# Fitting a nanobody to a bacterial PTS EIIB protein

A lysine near the end of a target helix offers a binder two kinds of surface: a greasy stem and a positively charged tip. It belongs to a bacterial PTS EIIB type-2 domain-containing protein.

Target sequence: MAWEETPKPIFFERNTMSSIEAADVKKICLACEAGAGSSLMVKNSLIKKAKKAGLEVEIVHSPATQIPSDADIVVTHQGLAGVAKQSAPDNAVLIQYIMFMNDPSLNKLIKDLAEGNTITST

Starting nanobody: EVQLVESGGGLVQPGGSLRLSCAASGFTIRLYDMAWFRQAPGKEREFVAESRPNGPPRYGASVVGRFTMSRDDSKNTVYLQMNSLRAEDTAVYYCAARFILDDGGDYEYWGQGTLVTVSS

All structures and shifts in binding here are computed predictions, unconfirmed by measurement. Numbering is sequential along each chain, not by an antibody scheme. Target residues are marked "target"; all others are the binder's.

## Variant 1

Q: T28 in CDR1 has no stable contact, while I100 in CDR3 rests against target K52. How is predicted binding affected by T28K + I100F?

A: Positively, and this becomes the running best. F100 still meets target K52, and K28 finds no lasting partner. The ring may cover the lysine's stem better, but neither change is tested alone.

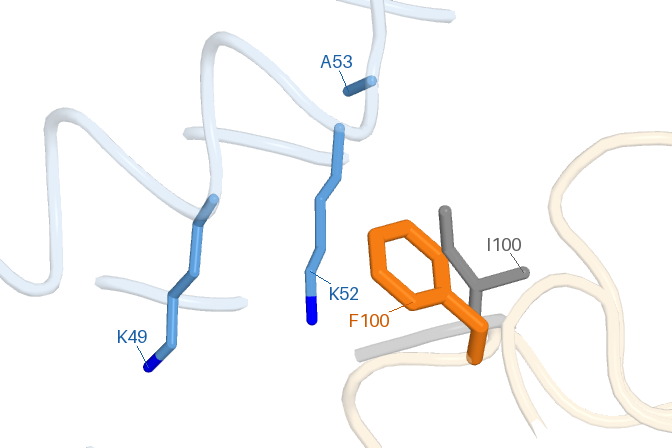
I100F beside target K49, K52 and A53, with the old side chain gray, the new one orange and target residues blue. These views use one predicted model apiece and draw its polar contacts as dashes; the text goes by what most predictions agree on, which may be fewer bonds.

## Variant 2

Q: Neither I29 in CDR1 nor P53 in CDR2 consistently touches the target. Is I29F + P53V a gain or a loss for modelled binding?

A: Seemingly a gain, and both changes are kept. V53 grazes target K52, and F29 makes no regular contact. K28 now hydrogen-bonds to the backbone of target A114 and lies against target E115, bonding to it through its own backbone. The benefit may be indirect, from a repositioned CDR1.

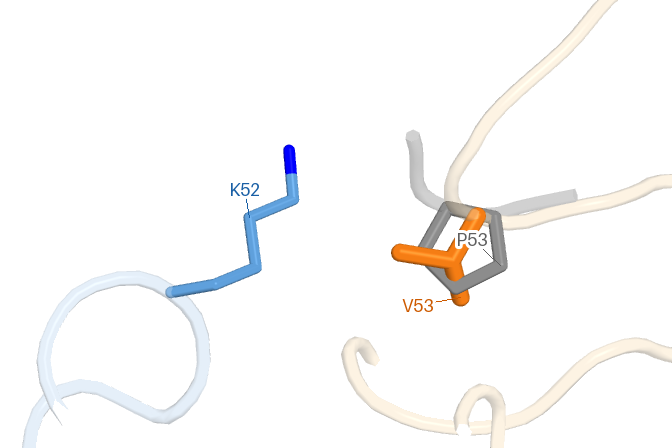
P53V beside target K52.

## Variant 3

Q: G26 and F27 in CDR1 brush target E115, and N54 in CDR2 hydrogen-bonds to target K52. Does G26R + F27G + N54L improve affinity?

A: No, predicted affinity is steady, and the running best stands. R26 and G27 lack stable contacts, L54 only skims target K52, and K28 leaves target E115. New contacts may compensate: F99 meets target A114, and D102 forms a salt bridge with target K111.

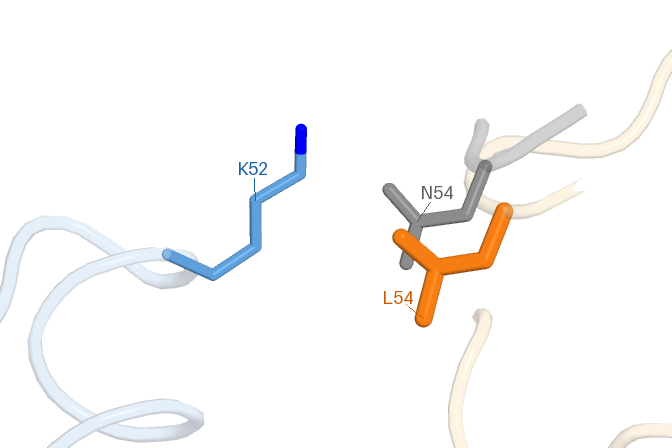
N54L beside target K52.

## Variant 4

Q: L31 in CDR1 sits against target A53, and F99 in CDR3 against target I110 and K111. Might L31V + F99D bind more poorly?

A: Yes, much poorer binding is expected, so neither change is kept. The binder shifts: V31 meets target K111 and E115, D99 pairs with target K111, and K28 and Y32 lose their hydrogen bonds. A salt bridge seems a poor substitute for the ring's nonpolar packing, though L31V may share the blame.

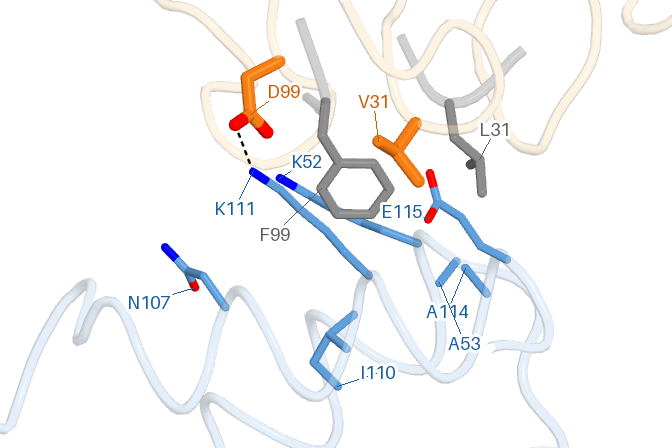
L31V + F99D with target A53, I110, K111 and E115.

## Variant 5

Q: Y32 in CDR1 leans on target E115 and hydrogen-bonds to it, while F99 covers target I110 and K111. Would Y32M + F99M be a gain or a loss?

A: A large predicted loss, and the variant is dropped. No reliable binding arrangement emerges. Flexible methionines probably replace flat rings poorly, and M32 has no hydroxyl to offer.

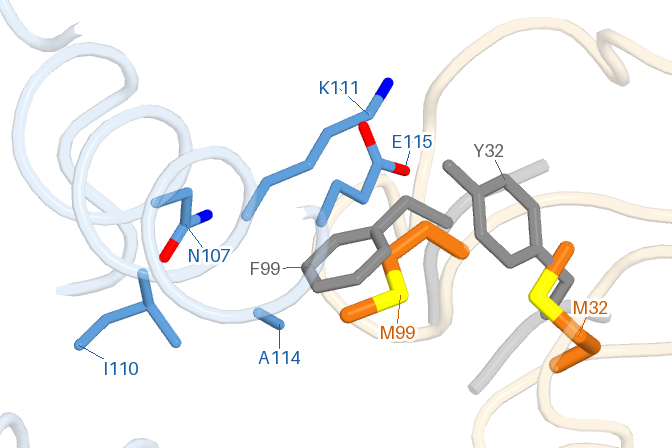
Y32M + F99M with target I110, K111 and E115.

## Variant 6

Q: K28 hydrogen-bonds to target A114 and E115, and N54 to target K52. How is predicted binding affected by K28P + N54D?

A: Very negatively, so the running best stays. The binder's placement is too uncertain to read contacts. Proline is a plausible cause, since it lacks both lysine's amine and a backbone NH to donate.

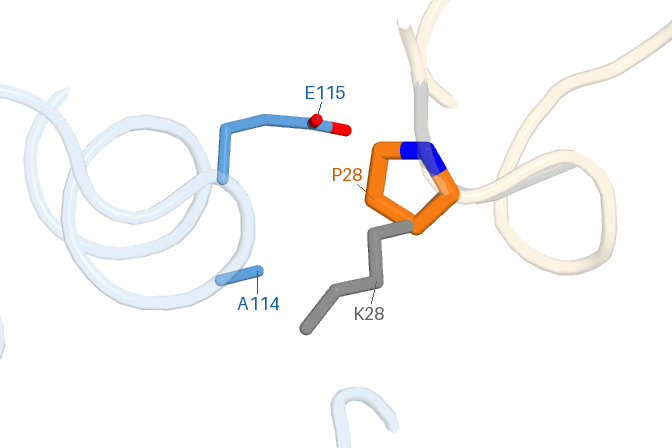
K28P laid onto the earlier design's pose, beside target A114 and E115.

## Variant 7

Q: K28 holds target A114 and shares target E115 with Y32. Does K28I + Y32E look like a gain or a loss in the predictions?

A: Seemingly a large loss, and it is set aside. I28 hardly reaches target A114, and E32 puts a negative charge near target E115, probably repelling it. N54 also loses target K52, and F99 loses target I110.

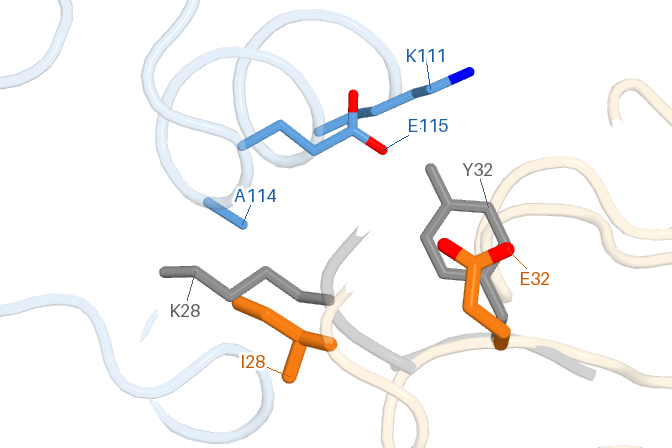
K28I + Y32E with target K111, A114 and E115.

## Variant 8

Q: Y32 hydrogen-bonds to target E115, and V53 grazes target K52. Does Y32K + V53M improve affinity?

A: No, predicted affinity drops, and neither change is retained. K32 forms a salt bridge with target E115 and M53 settles against target K52, but K28 loses its hold on target E115. Even with added contacts from F99 and D102, complementary charge apparently does not replace tyrosine's fit, though V53M may contribute.

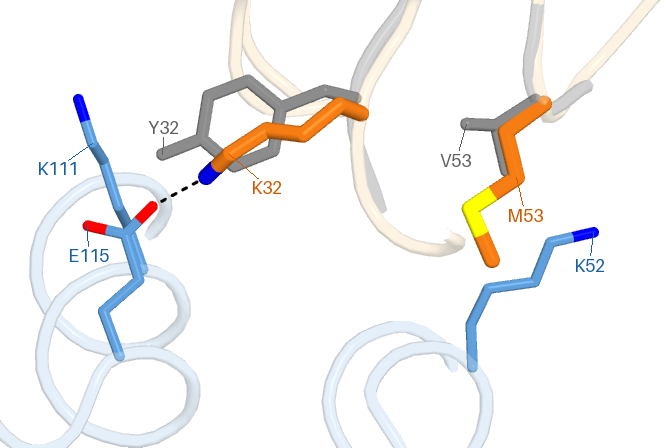
Y32K + V53M with target K52, K111 and E115.

## Variant 9

Q: K28 engages target A114 and E115, F100 covers target K52, and E108 in CDR3 forms a salt bridge with target K111. Might K28Q + F100S + E108D bind more poorly?

A: Yes, far poorer binding is expected, and the running best is unchanged. The modelled complex is unreliable. Losing a charge, removing a ring and shortening an acidic side chain could each matter.

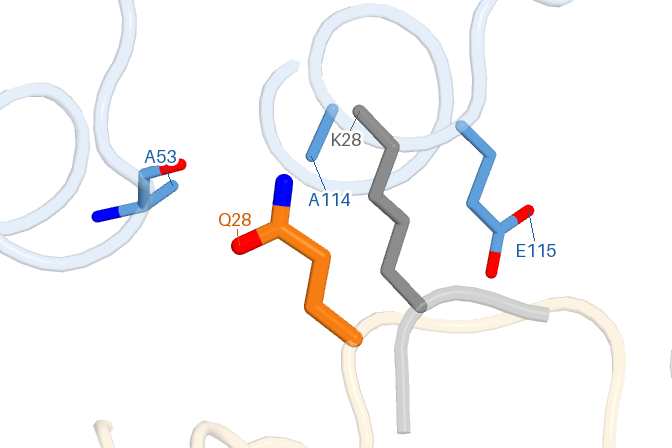
K28Q with target A53, A114 and E115.

## Variant 10

Q: N54 hydrogen-bonds to target K52, while D103 and D106 in CDR3 have no persistent contacts. Would N54D + D103E + D106P be a gain or a loss?

A: A predicted gain, making a new running best. D54 forms a salt bridge with target K52, and R30 gains a hydrogen bond to the backbone of target A53. Charge pairing is the likely benefit, although E103 and P106, still without stable contacts, could help shape CDR3.

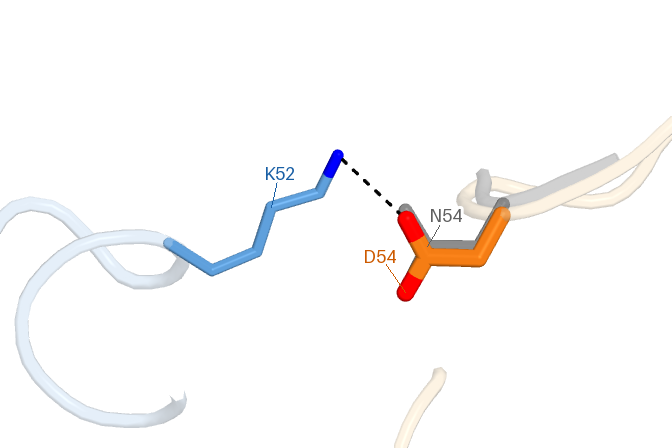
N54D beside target K52.

## Variant 11

Q: L31 rests on target A53, and F100 on target K52. How is predicted binding affected by L31R + F100W?

A: Very negatively, and both changes are discarded. R31 hydrogen-bonds to the backbone of target K52, and W100 spans target K52 and A53. However, K28 and R30 lose their bonds to the target's backbone, suggesting that the bulkier newcomers displace useful neighbors.

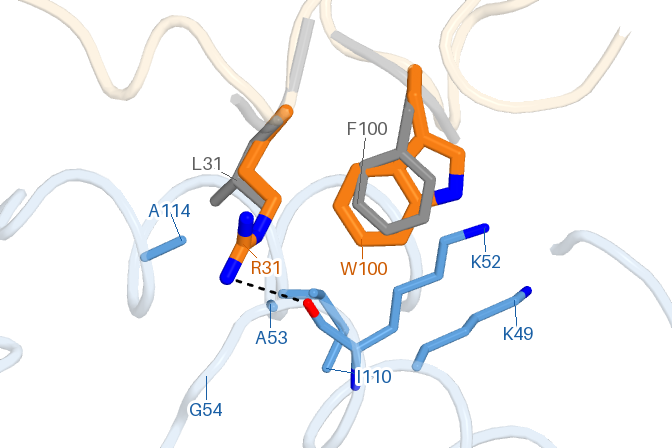
L31R + F100W with target K52, A53 and A114.

## Variant 12

Q: In CDR1, K28 bonds to target A114 and E115, and R30 to the backbone of target K52 and A53. Is K28V + R30T a gain or a loss for modelled binding?

A: Seemingly a heavy loss, so it goes no further. The binder finds no convincing placement. These short, branched side chains probably cannot reach the backbone oxygens available to lysine and arginine.

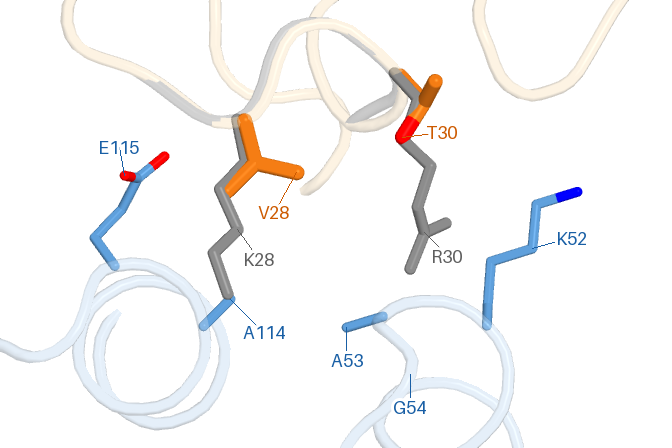
K28V + R30T laid onto the earlier design's pose, with target K52, A53, A114 and E115.

## Variant 13

Q: K28 lies against target A114 and E115 and bonds to them, while M34 in CDR1 has no regular contact. Does K28T + M34F improve affinity?

A: No, computed affinity drops, and the running best holds. T28 only brushes those target residues, and F34 gains no stable contact. Threonine's shorter reach is the likely cause, though F34 could act indirectly.

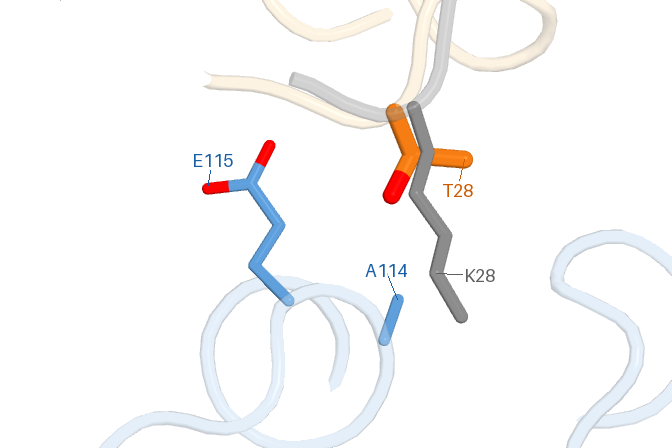
K28T beside target A114 and E115.

## Variant 14

Q: F27 skims target E115. L101 in CDR3 nestles among target K49, N107 and I110, its backbone hydrogen-bonded to target N107. Might F27L + L101I bind more poorly?

A: Yes, much poorer binding is expected, and neither change stays. L27 still skims, and I101 keeps the same neighbors but loses the hydrogen bond. Despite extra packing elsewhere, R30 and L31 lose their contacts. Branching nearer the backbone may alter how CDR3 seats the binder.

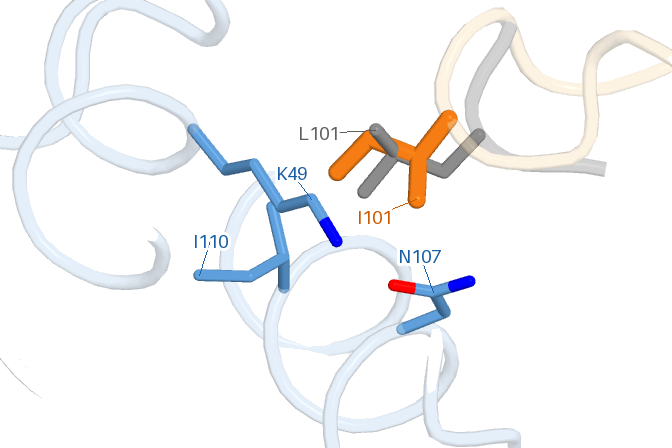
L101I among target K49, N107 and I110.

## Variant 15

Q: Y32 bonds to target E115, F99 covers target I110 and K111, and F100 covers target K52. Would Y32T + F99S + F100V be a gain or a loss?

A: A large predicted loss, leaving the running best in place. No trustworthy complex emerges. Exchanging these rings for small side chains probably removes too much packing surface.

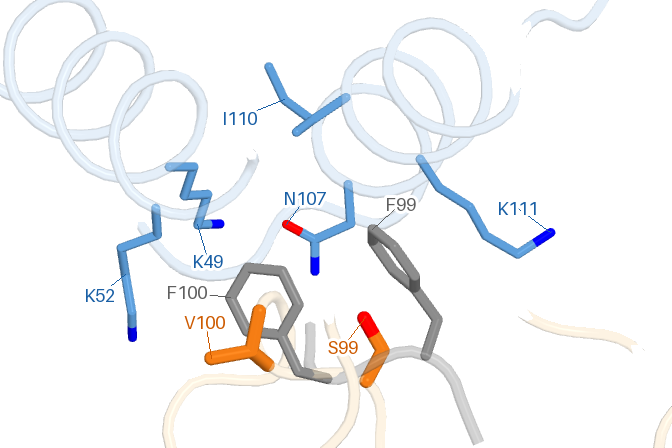
F99S + F100V with target K52, I110 and K111.

## Variant 16

Q: R30 bonds to the backbone of target K52 and A53, and D54 pairs with target K52. How is predicted binding affected by R30K + D54Y?

A: Very negatively, so the variant is dropped. Its contacts cannot be assigned with confidence. Tyrosine removes the negative charge, and lysine may not reproduce arginine's forked hydrogen bonding.

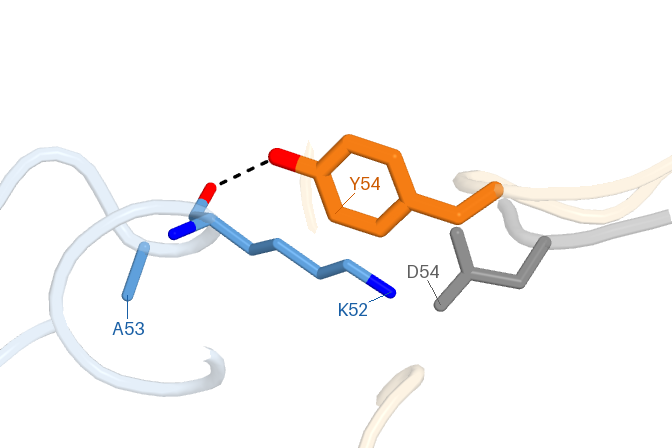
D54Y beside target K52 and A53.

## Variant 17

Q: L31 touches target A53, and F100 lies along target K52. Does L31Q + F100V look like a gain or a loss in the predictions?

A: Seemingly a large loss, and it is not kept. Where the binder sits is uncertain. Polar glutamine and small valine plausibly cover this helix end less well.

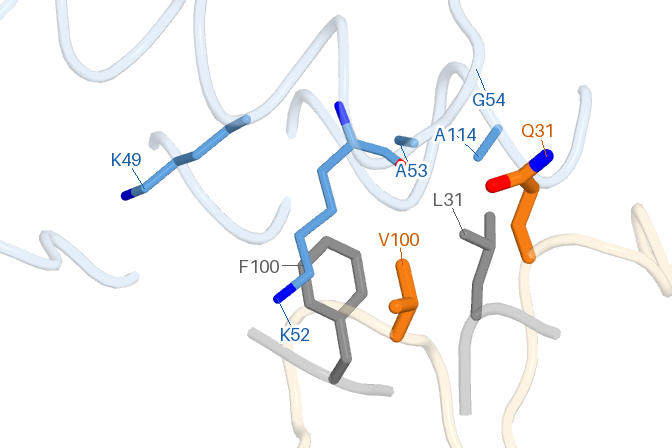
L31Q + F100V with target K49, K52 and A53.

## The resulting design

The overall best is variant 10, which carries T28K + I29F + P53V + N54D + I100F + D103E + D106P. It is predicted to bind far better than the starting nanobody, through a confidently modelled interface.

Final sequence: EVQLVESGGGLVQPGGSLRLSCAASGFKFRLYDMAWFRQAPGKEREFVAESRVDGPPRYGASVVGRFTMSRDDSKNTVYLQMNSLRAEDTAVYYCAARFFLDEGGPYEYWGQGTLVTVSS

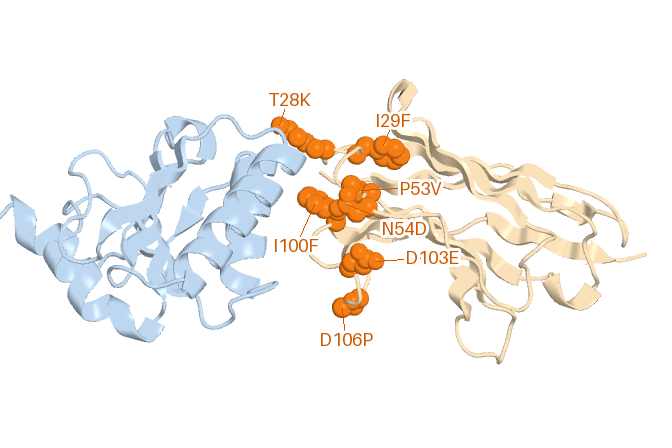
The whole final complex, with the target pale blue, the binder pale orange and side chains that differ from the start as orange spheres.

## What does this target want from a binder?

Changes came in groups, so preferences at single positions are inferences.

Around target K52 and A53, the predictions favor aspartate at binder position 54 for the lysine's charge, phenylalanine at 100 for its stem, arginine at 30 for the backbone, and leucine at 31 for the alanine.

Along the helix from target N107 to E115, they favor leucine at binder position 101, an aromatic ring at 99, a long lysine at 28 and a hydrogen-bonding tyrosine at 32, with E108 pairing with target K111. F29 and V53 may support this arrangement indirectly.

The predictions disfavor shrinking the rings at 32, 99 and 100, placing an acid beside target E115, and shortening K28 or R30. They also argue against buying a new salt bridge or extra bulk at the cost of CDR1's existing hydrogen bonds.